# Reading a minibinder interface on aldehyde-alcohol dehydrogenase

The target was part of a bacterial aldehyde-alcohol dehydrogenase. Its site comprised an exposed strand and the helices beside it, which a 63-residue minibinder approached with three strands and two helices.

Target sequence: MSKTFDNGVICASEQSVIVVDSAYNAVRERFATHGGYLLQGKELKAVQDIILKNGALNAAIVGQPATKIAELAGFTVPADTKILIGEVSVVDETEPFAHEKLSPTLAMYRAKNFEDAVIKAEKLVEMGGIGHTSCLYTDQDKPA

Starting binder sequence: GEEELFNFFSSILPPDFEVLEVVLEKDGTVELVFVKVDKKGNPIGVNIIILSESEVEKLKAAQ

All structures and binding outcomes here were computed, and none was measured. Substitutions always refer to the binder, and each mutant was built from and compared with the working design, the best one so far.

## 1. E25→Q and E55→L

E25 formed a salt bridge with target R30. E55 lay against target V20 and N113, near E115, and hydrogen-bonded to the backbone of target F114.

With both substitutions in place, the binder was predicted to bind far more loosely. No reliable pose emerged. Glutamine lacks the bridge's charge and a leucine side chain cannot hydrogen-bond, so either loss could have mattered.

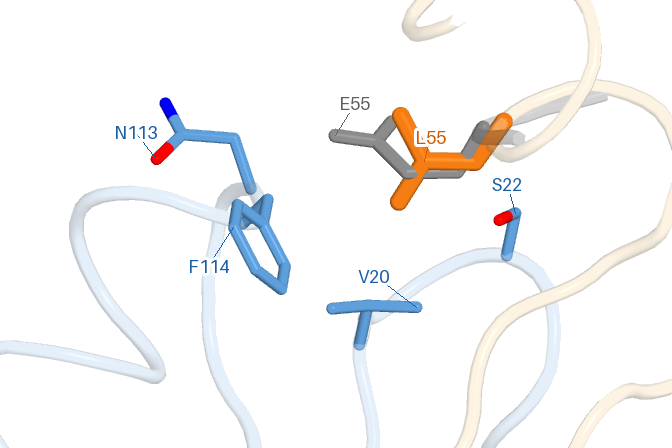
E55→L near target V20, N113 and F114, with the old side chain gray, the new one orange and target residues blue. Only one of the repeated predictions is pictured each time, with dashes for its possible hydrogen bonds; a bond that most other predictions lack is treated as absent in the text.

## 2. V46→T

V46, on the third strand, only grazed target E14 and G131.

The model reported greatly improved binding, and this mutant became the working design. T46 just brushed target T133. Elsewhere, binder T29 gained a hydrogen bond to target R30, while binder S52 left target A23. Threonine keeps valine's strand-friendly branching and adds a hydroxyl, perhaps suiting a partly exposed position, but the contacts hardly explained so large a gain.

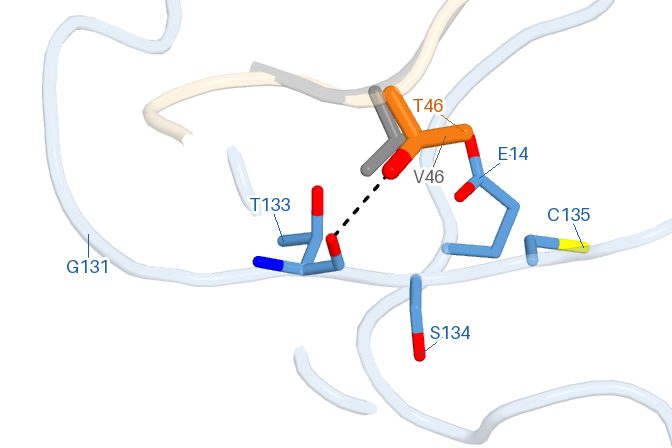
V46→T with target E14, G131 and T133.

## 3. P14→V

P14, in a loop, rested on target V118.

The prediction was essentially no change in binding, so P14 stayed. V14 made no lasting contact, the pose shifted, and binder E25, T29 and E31 lost interactions with target R30. Neither those interactions nor the proline contact appeared essential.

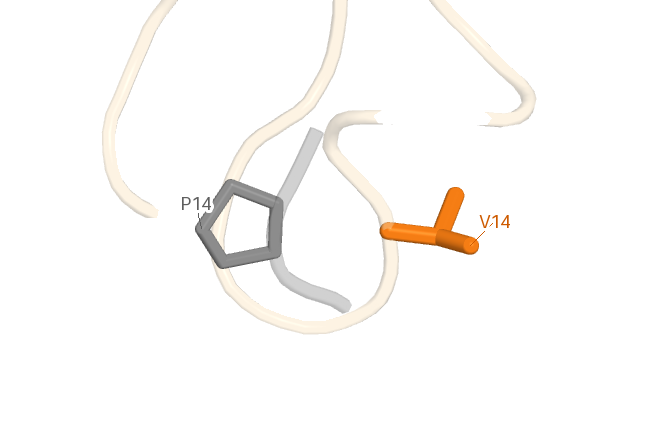
P14→V, with the old binder laid onto the new pose and no target residue near enough to draw.

## 4. L24→I, T29→V, F34→S and I48→K

L24 had no regular contact, T29 hydrogen-bonded to target R30, and F34 touched target A121. I48 packed against target V17 and paired through its backbone with target I18.

The model expected binding to fall sharply, and it found no convincing pose. A lysine beside the paired strands was a plausible cause, as was lost aromatic bulk, but four simultaneous changes prevented attribution.

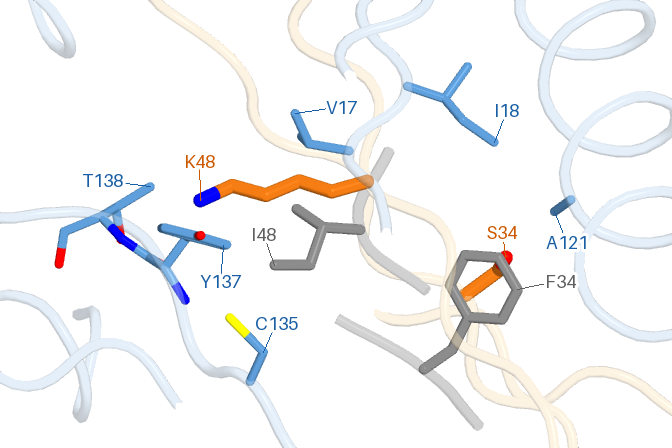
I48→K and F34→S laid onto the earlier pose, near target V17, I18 and A121.

## 5. L13→K, L32→F, I50→V and L59→W

L13, L32 and L59 all touched target F114. I50 lay against target V17, V19 and V27, with backbone hydrogen bonds to target I18 and V20.

This mutant was predicted to hold the target much more loosely, and its placement was uncertain. Adding a charge and two larger rings may have spoiled the pocket around F114, while valine offered less packing along the strand.

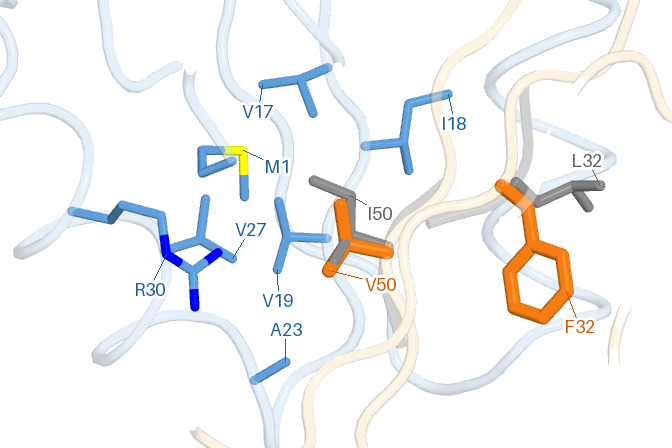
I50→V and L32→F with target V17, I18, V19 and V27.

## 6. E21→D and E55→Q

E21 lightly touched target M1 and K3. E55 still met target V20 and N113 and hydrogen-bonded to the F114 backbone.

Modelled binding was severely impaired. D21 had no persistent contact, and Q55 retained only V20. Binder D16 also approached the like-charged target E122. Both mutants replacing E55 fared badly, suggesting that its carboxylate suited that backbone site, although neither changed it alone.

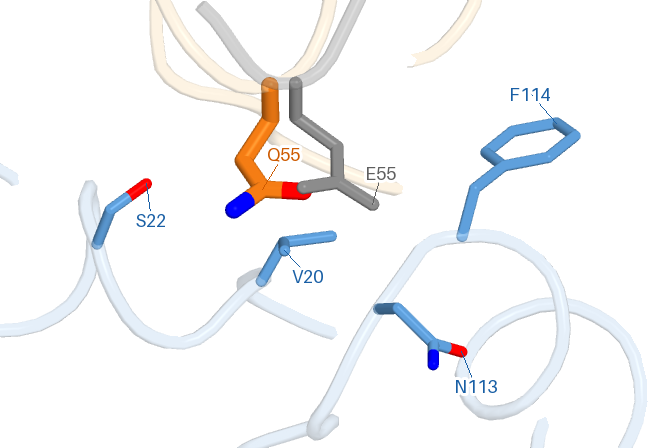
E55→Q with target V20, S22, N113 and F114.

## 7. T29→S and I49→N

T29 hydrogen-bonded to target R30, while I49 sat among target I18, F114, A117 and V118.

The pair gave a much worse predicted binder, with no dependable pose. Serine keeps a hydroxyl, so asparagine was the likelier culprit: an amide in a nonpolar hollow gives up water without finding hydrogen-bond partners.

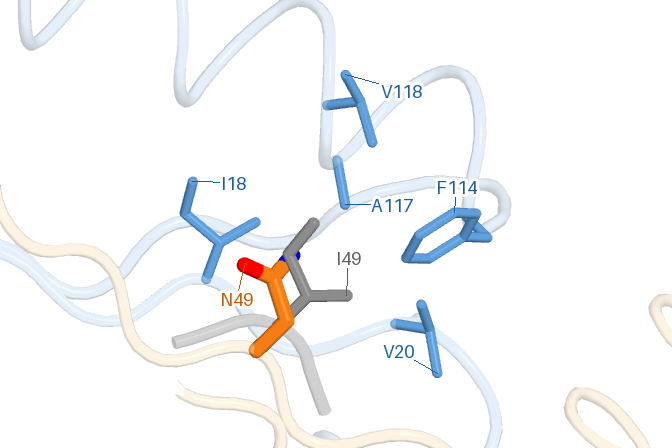
I49→N among target I18, F114, A117 and V118.

## 8. T46→V and I48→P

T46 skimmed target T133, and I48 touched target V17 while pairing with target I18.

The model expected binding to fall. V46 had no stable contact, whereas P48 kept both the packing and a backbone hydrogen bond. Proline usually fits strands poorly, but undoing the earlier threonine gain could have explained the decline by itself.

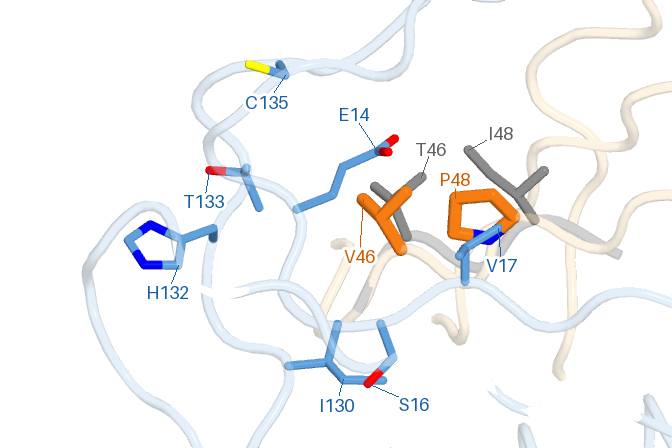
I48→P and T46→V with target E14, V17 and T133.

## 9. L32→Q and I48→D

L32 covered part of target F114, and I48 adjoined target V17 and I18.

With these substitutions, the computed grip on the target was far looser, and no trustworthy pose remained. Both replaced hydrocarbon with polar groups at nonpolar contacts. As with lysine earlier, a charge at position 48 may have been costly to bury.

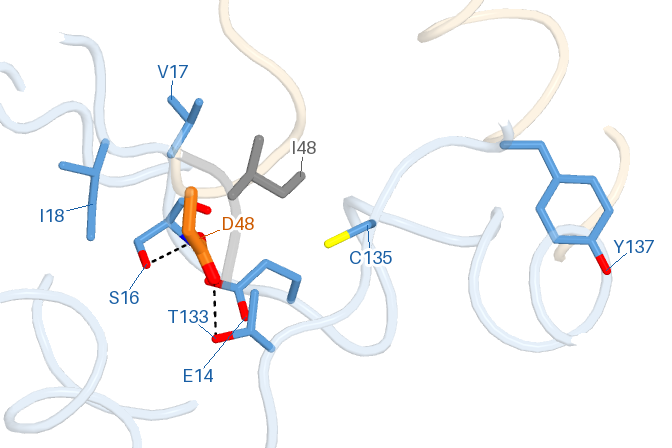
I48→D near target E14, V17 and I18.

## 10. V19→P and I48→V

Binder V19 made no consistent contact. I48 again supplied packing on target V17 and pairing with target I18.

The model reported improved binding, and both substitutions entered the working design. P19 stayed off the target, and V48 preserved isoleucine's interactions. Binder F17 gained target V118 and binder K36 gained target E122, while binder N47 left target A121. Valine kept position 48 nonpolar and proline may have stiffened the binder, but their contributions were not separated.

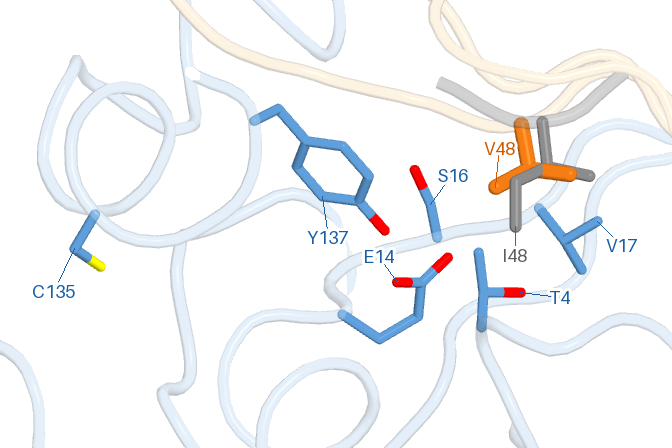
I48→V with target E14, S16 and V17.

## 11. E21→D and L59→Y

E21 now had no steady partner, and L59, on the second helix, touched target F114.

The result was a worse predicted binder. D21 remained out of contact and Y59 still met F114, so the contacts offered no clear explanation. Tyrosine may have fitted less neatly, though D21 had also appeared in an earlier weakened mutant.

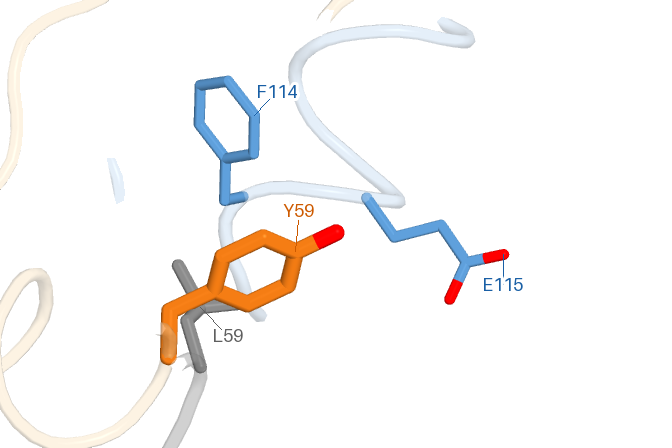
L59→Y beside target F114 and E115.

## 12. S11→R and E21→R

Neither S11 nor E21 regularly touched the target.

The model expected binding to hold about level, and neither substitution was kept. R11 found no partner, R21 reached target V9, and binder L51 gained target F114. These peripheral positions seemed to tolerate positive charge without profiting from it.

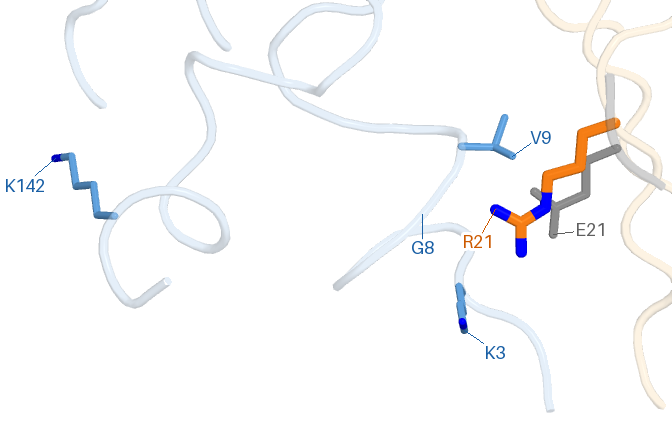
E21→R near target K3, G8 and V9.

## 13. L20→F, E21→K, N47→G and L51→H

L20 touched target Y137, E21 was free, N47 hydrogen-bonded to target S16, and L51 lay against target V20.

This combination was predicted to bind far more loosely, and the model could not place it confidently. Glycine may have loosened the pairing strand, and histidine brought polarity to a nonpolar contact, but no single cause was established.

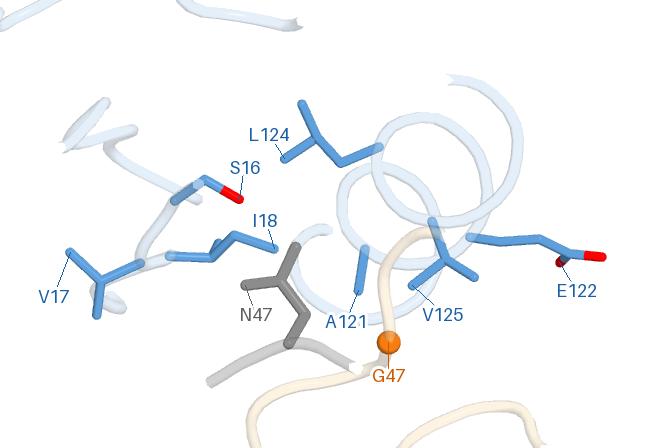
N47→G laid onto the earlier pose, near target S16, I18 and A121.

## 14. L13→E and K36→M

L13 touched target F114. K36 lay across target E122 and V125 and formed salt bridges with target E122 and E126.

The calculation showed greatly impaired binding. E13 lost F114, as did neighbouring binder I12. M36 kept the packing but neither salt bridge. The mutant probably suffered from charging a nonpolar contact, neutralizing a charged one, or both.

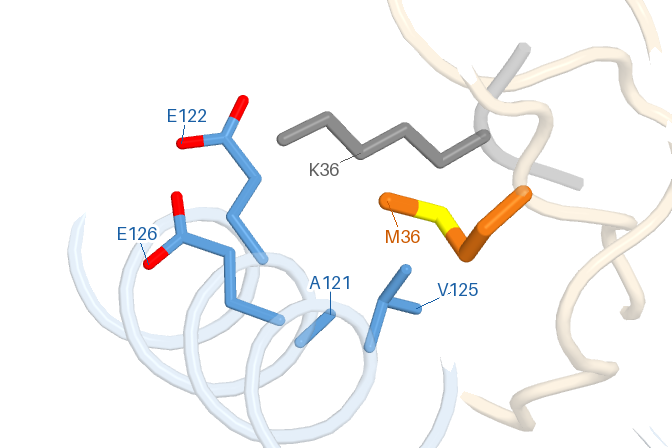
K36→M with target E122, V125 and E126.

## 15. D16→R, E21→R, F34→I and N47→A

D16 sat near the like-charged target E122, and E21 had no partner. F34 touched target A121, and N47 hydrogen-bonded to target S16.

Together they made a better predicted binder, which became the working design. In a shifted pose, R16 formed a salt bridge with E122, and A47 packed on A121, which I34 now scarcely reached. R21 touched target K3 despite their matching charges. Turning repulsion into attraction at position 16 was an appealing explanation, but it was never tested alone.

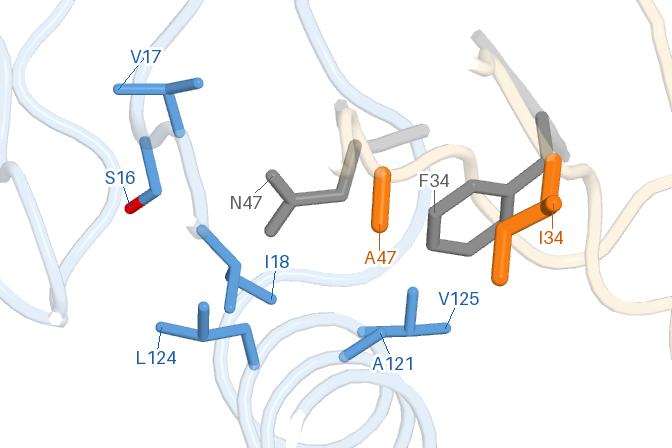
N47→A and F34→I with target S16, I18 and A121.

## 16. F9→Y and K36→A

F9 packed against target F114. K36 still touched target V125 and bridged to target E122 and E126.

The model expected binding to fall steeply. Y9 kept F114, but binder L32 lost it, and A36 retained only V125. Binder R16 gained a bridge to E126, evidently without rescuing the mutant. Both replacements of K36 accompanied large losses, pointing to its charge, although the tyrosine may have contributed here.

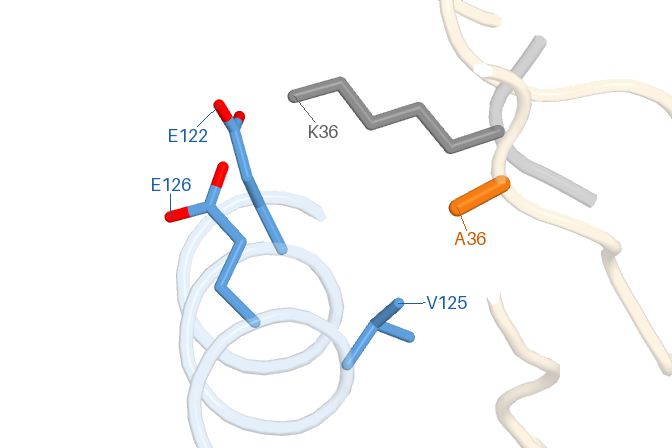
K36→A with target E122, V125 and E126.

## What the predictions favored

The best design was mutant 15, carrying D16→R, V19→P, E21→R, F34→I, V46→T, N47→A and I48→V. It had a confidently modelled interface and was predicted to bind far better than the start.

Final binder sequence: GEEELFNFFSSILPPRFEPLRVVLEKDGTVELVIVKVDKKGNPIGTAVIILSESEVEKLKAAQ

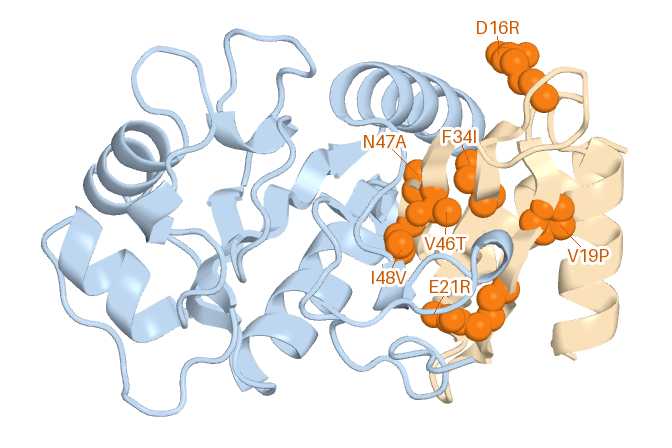
The final complex, with the target pale blue, the binder pale orange and side chains differing from the start as orange spheres.

The predictions favored a nonpolar third strand, with binder V48 and I50 pairing with target I18 and V20, and I49 and L51 packing alongside. Binder F9, I12, L13, L32 and L59 completed a hydrophobic enclosure around target F114. Threonine at binder position 46 was the only gain isolated by a single substitution.

Around that core, they favored positive side chains at binder positions 16 and 36, facing target E122 and E126, and glutamate at 55, accepting a hydrogen bond from the F114 backbone.

They argued against charge at binder positions 13 and 48, polar side chains at 32, 49 and 51, larger rings around target F114, and replacing binder K36 or E55. These cautions were inferences, since each came from mutants carrying several substitutions.